Designing a nanobody against a Rothia metallo-beta-lactamase domain protein

Target sequence: MPTINVITGPTVLIEYAGLRFLTDPTFDAPQDYDMGITVLKKTAGAPITPESVLPIDAVLLSHDTHPDNLDTSGRALLPKVGHVITTEDGEKNLQAEGLTNVTGLAPWNTFIVAKGSTEVTVTAMPALHGPNIPEIQEKAGPVIGFLLQAAGEPTVYISGDNSELHVVEEIAQRIAPVDDAILFAGAAHPIGPEFDMTMTAENTAKAAKLLGAQRVYIAHTDSWGHLGEDLQDTIQAFTREGIDHKLMNK

Starting nanobody: QVQLVESGGGLVQPGGSLRLSCAASGFTLRYYNKYWVRQAPGKGPEWLSHMDGNGDDTKYTDSVKGRFTISRDNAKNTLYLQMNSLKPDDTAVYYCVAHLFYYSPPDYWGQGTQVTVSS

The target is a metallo-beta-lactamase domain-containing protein from Rothia, and the sequence may cover just one domain of it. The site is mostly loops: the nanobody's CDR1 lies near the target's helical Glu135, while CDR3 reaches across the target's Lys139, Pro190 and His66. Residues are numbered sequentially along each chain, not by an antibody scheme.

Every structure and binding verdict here comes from computation, not experiment. Each mutant is built on, and compared with, the best design so far, called the baseline.

1. Q: Gly53 in CDR2 only grazes the target's Gly192. What does Gly53Phe do? A: It is predicted to impair binding, and the baseline stays. The mutant has no reliable pose, perhaps because a large aromatic ring cannot fit so close to the target's loop.

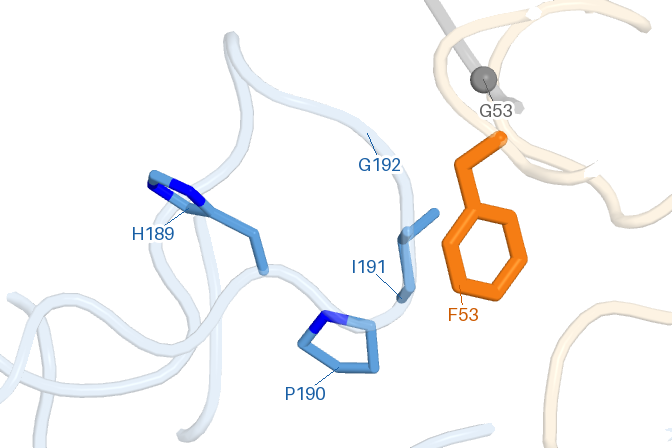
Gly53Phe near the target's His189 to Gly192, with old side chains in gray, new ones in orange and target residues in blue. The close-ups each come from a single predicted structure, whose polar contacts are dashed; a bond that most other predictions lack is treated as absent in the text.

2. Q: His99 in CDR3 has no stable contact with the target. Does His99Gln matter? A: Binding is predicted to improve, so Gln99 joins the baseline. The glutamine makes no lasting target contact either, which leaves the gain unexplained by the contacts.

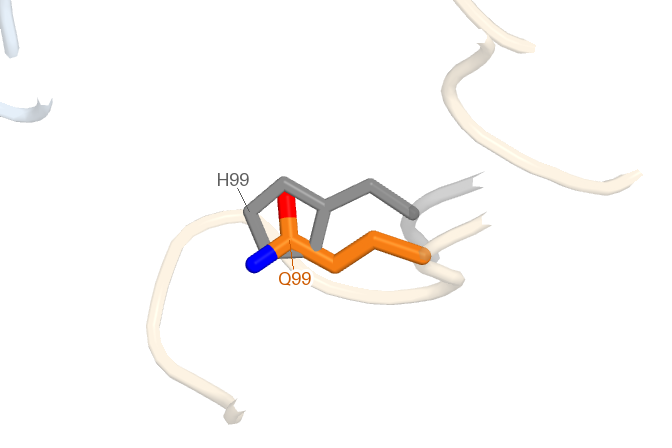
His99Gln, with no target residue close enough to draw.

3. Q: Tyr32 in CDR1 hydrogen-bonds to the target's Glu135. How does Tyr32Arg fare? A: It is predicted to impair binding severely and is dropped. No convincing complex emerges. Arginine could in principle pair with the glutamate, but the target's Lys139 is also nearby and may repel it.

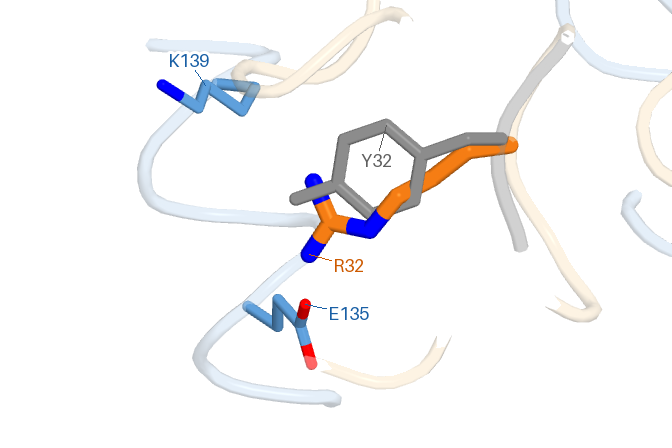
Tyr32Arg laid onto the baseline pose, with the target's Glu135 and Lys139.

4. Q: In CDR3, Phe101 nestles among the target's His66, Lys139, Ala140, Pro190, Ile191 and Met197, while Tyr102 rests on the target's Thr38 and Pro190. What happens with Phe101Tyr plus Tyr102Ser? A: Predicted binding is greatly impaired, and neither mutation is kept. The binding mode becomes uncertain. A new hydroxyl may be costly in the largely nonpolar surroundings of Phe101, but the two effects cannot be separated.

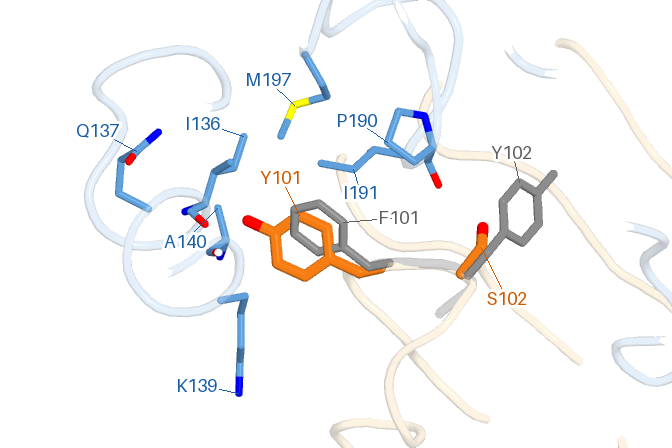
Phe101Tyr and Tyr102Ser laid onto the baseline pose, near the target's Lys139, Ala140, Pro190, Ile191 and Met197.

5. Q: Asn33 in CDR1 brushes the target's Pro190 and Ile191, and Tyr103 in CDR3 lies against the target's Leu40, His66, Pro67 and Pro190. What comes of Asn33Glu with Tyr103Gln? A: The pair is predicted to impair binding and is set aside. It cannot be placed with confidence. Either a charge beside nonpolar residues or the loss of a broad aromatic face could be responsible.

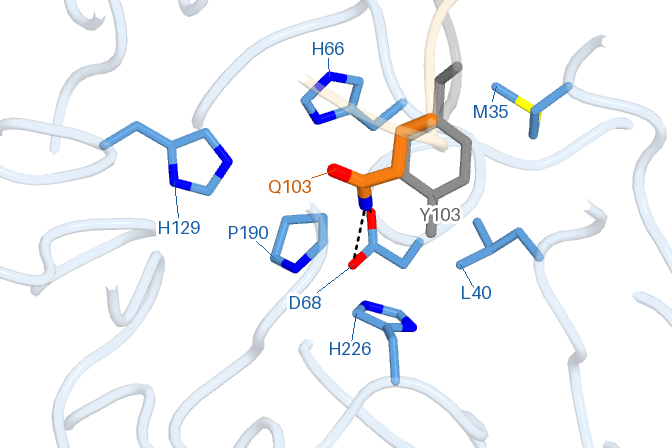
Tyr103Gln, with target residues including Leu40, His66, Asp68 and Pro190.

6. Q: Arg30 in CDR1 forms a salt bridge with the target's Glu194. What is the effect of Arg30Asn? A: Predicted binding is essentially unchanged, so Arg30 remains. Asn30 has no consistent partner, the binder's Asn54 shifts from the target's Glu194 to Phe195, and the binder's Tyr31 loses the target's Ile136. The salt bridge seems to contribute little, as is common when water competes for the charges.

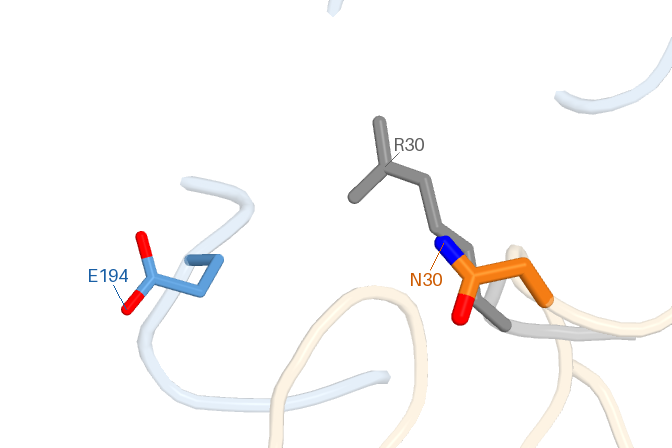
Arg30Asn and the target's Glu194.

7. Q: Leu100 in CDR3 sits against the target's Lys139 and Ile191. Where does Leu100Glu lead? A: It leads to a large predicted impairment of binding and is discarded. No dependable pose is found. Although lysine ends in a positive charge, its stem is hydrocarbon, and leucine probably fits that stem and the isoleucine better than a carboxylate does.

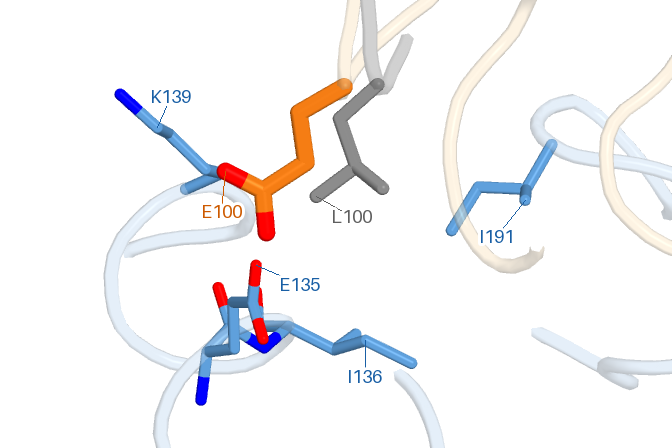
Leu100Glu laid onto the baseline pose, with the target's Glu135, Ile136, Lys139 and Ile191.

8. Q: Gly55 in CDR2 has no stable contact with the target. Does Gly55Asn matter? A: The mutation is predicted to impair binding, so glycine stays. The mutant's placement is unclear, and contacts offer no explanation. The CDR2 turn may rely on the backbone freedom of glycine.

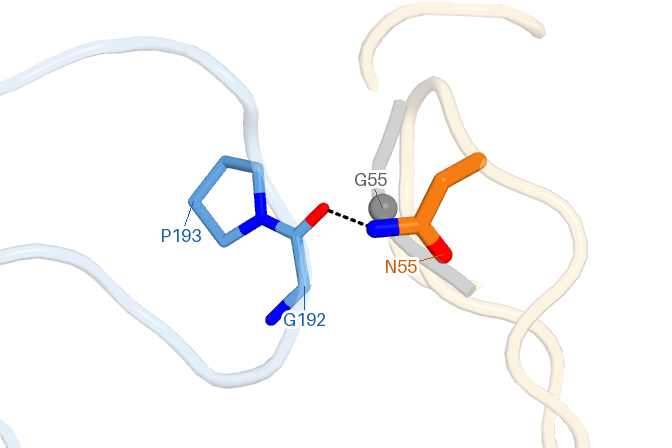
Gly55Asn near the target's Gly192 and Pro193.

9. Q: Tyr31 in CDR1 leans on the target's Ile133, Glu135, Ile136 and Phe195. What does Tyr31Phe change? A: Predicted binding stays about level, and the baseline keeps its tyrosine. Phe31 touches the same residues, suggesting that the ring does the work and the hydroxyl is optional.

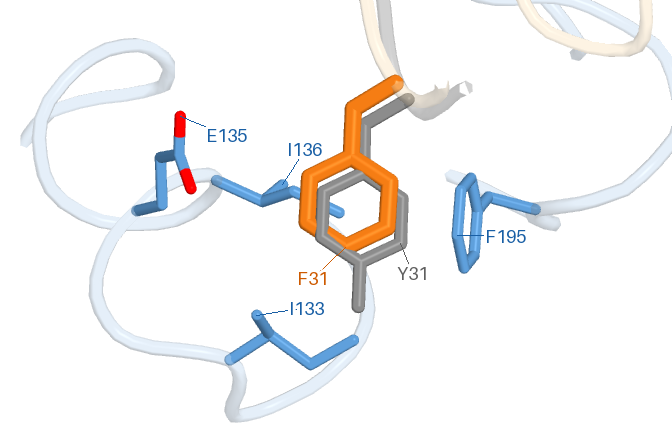
Tyr31Phe with the target's Ile133, Glu135, Ile136 and Phe195.

10. Q: In the current baseline, the binder's Gly53 just reaches the target's Ile191. What does Gly53Pro do? A: It is predicted to improve binding and becomes the new baseline. Pro53 settles against that isoleucine, although the binder's Tyr31, Tyr35 and Tyr102 lose contact with the target's Ile136, Ile37 and Thr38, respectively. Proline's compact ring may fill a space too small for phenylalanine while also stiffening CDR2.

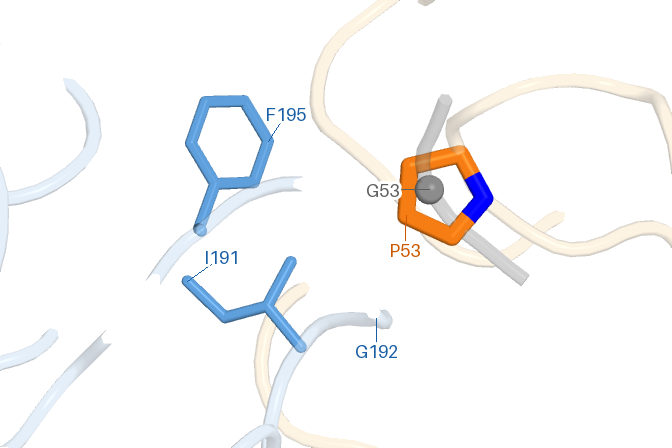
Gly53Pro with the target's Ile191, Gly192 and Phe195.

11. Q: The binder's Leu100 now touches the target's Ile136, Lys139 and Ile191. How does Leu100Val compare? A: Binding is predicted to be strongly impaired, and leucine is retained. The mutant finds no well-defined position. Taken with the glutamate result, this suggests that the spot needs both nonpolar character and leucine's reach, since valine is shorter and branches earlier.

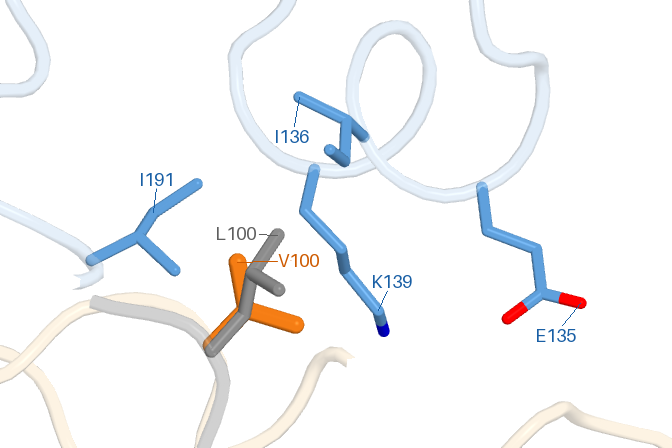
Leu100Val laid onto the baseline pose, with the target's Glu135, Ile136, Lys139 and Ile191.

12. Q: The binder's Asn33 now hydrogen-bonds to the backbone of the target's Ile191. What follows from Asn33Ile? A: The mutation is predicted to impair binding sharply and is not carried forward. The complex is no longer modelled reliably. An isoleucine side chain cannot form that hydrogen bond, and a preference for a small, neutral, polar residue would also fit the earlier mutant containing Asn33Glu.

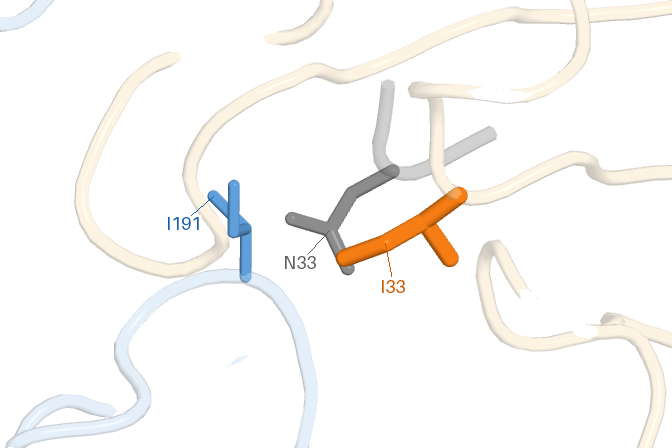
Asn33Ile beside the target's Ile191.

13. Q: The binder's Tyr102 touches the target's Val39, Leu40 and Pro190, with a backbone-to-backbone hydrogen bond to that proline. Its neighbor Tyr103 covers the target's Leu40, His66, Pro67 and Pro190 and hydrogen-bonds to His66. What about Tyr102Phe with Tyr103Arg? A: Together they are predicted to impair binding heavily, so the baseline stands. No trustworthy pose results. Replacing the ring at 103 with a flexible, charged chain is the more drastic change and a plausible cause, though it is not tested alone.

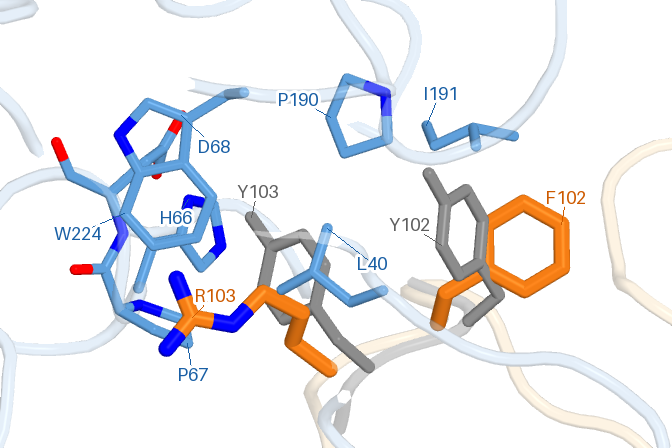
Tyr102Phe and Tyr103Arg laid onto the baseline pose, near the target's Leu40, His66, Pro67, Asp68 and Pro190.

14. Q: Asp52 in CDR2 skims the target's Pro193, and the binder's Tyr102 still meets the target's Val39, Leu40 and Pro190. What about Asp52Ser with Tyr102Gly? A: This pair is predicted to improve binding greatly, and both mutations enter the baseline. Ser52 has no regular target contact, while Gly102 keeps the backbone hydrogen bond to the target's Pro190. The binder's Tyr35 gains packing against the target's Met35, Ile37 and Thr38. Removing a bulky ring may let the nanobody settle closer, or losing the aspartate's charge may help, but neither mutation can be credited alone. The earlier serine and phenylalanine at 102 also came with other changes, so they do not decide the matter.

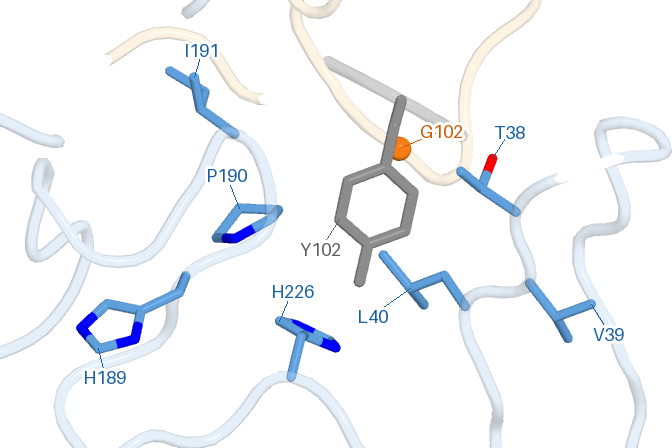
Tyr102Gly, with target residues including Thr38, Val39, Leu40 and Pro190.

The best design overall carries Asp52Ser, Gly53Pro, His99Gln and Tyr102Gly. It is predicted to bind far better than the starting nanobody, and its interface is modelled with confidence.

Final sequence: QVQLVESGGGLVQPGGSLRLSCAASGFTLRYYNKYWVRQAPGKGPEWLSHMSPNGDDTKYTDSVKGRFTISRDNAKNTLYLQMNSLKPDDTAVYYCVAQLFGYSPPDYWGQGTQVTVSS

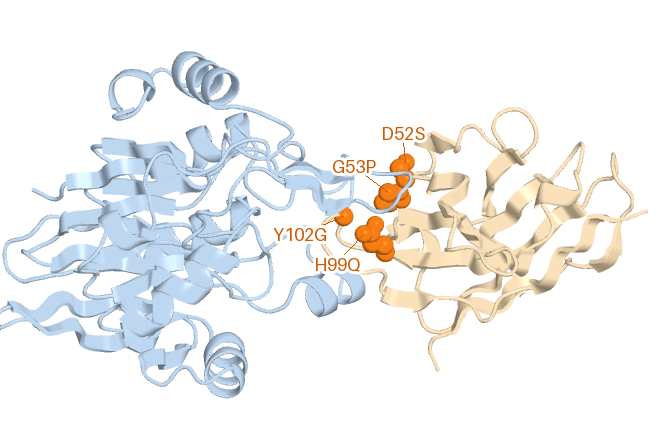
The final complex, with the target in pale blue, the binder in pale orange and side chains that differ from the start as orange spheres.

So what does this target want? The predictions favor a CDR3 with leucine at 100 against the target's Lys139 and Ile191, and phenylalanine at 101 beside the target's Ala140, Pro190 and Met197. They favor tyrosine at 103, which in the final model hydrogen-bonds to the target's His66 and Asp68. The evidence for 101 and 103 comes from contacts and paired mutations only. Between them, Gly102 holds the target's Pro190 through its backbone and is favored together with Ser52. Glutamine is preferred over histidine at 99, and it ends up touching the target's Met35.

In the other loops, the predictions favor an aromatic ring at 31, tyrosine at 32, a hydrogen-bonding asparagine at 33, a compact proline at 53 and glycine at 55. The salt bridge from Arg30 appears dispensable. The binder's Thr28, Tyr35, Trp47, Asp107 and Tyr108 also contact the target but are untested.

The changes to avoid, going by these predictions, are a shorter or acidic residue at 100, arginine at 32, isoleucine at 33, a bulky ring at 53 and asparagine at 55. Even a charge that looks complementary to a nearby target residue can be a poor trade for a side chain that already fits.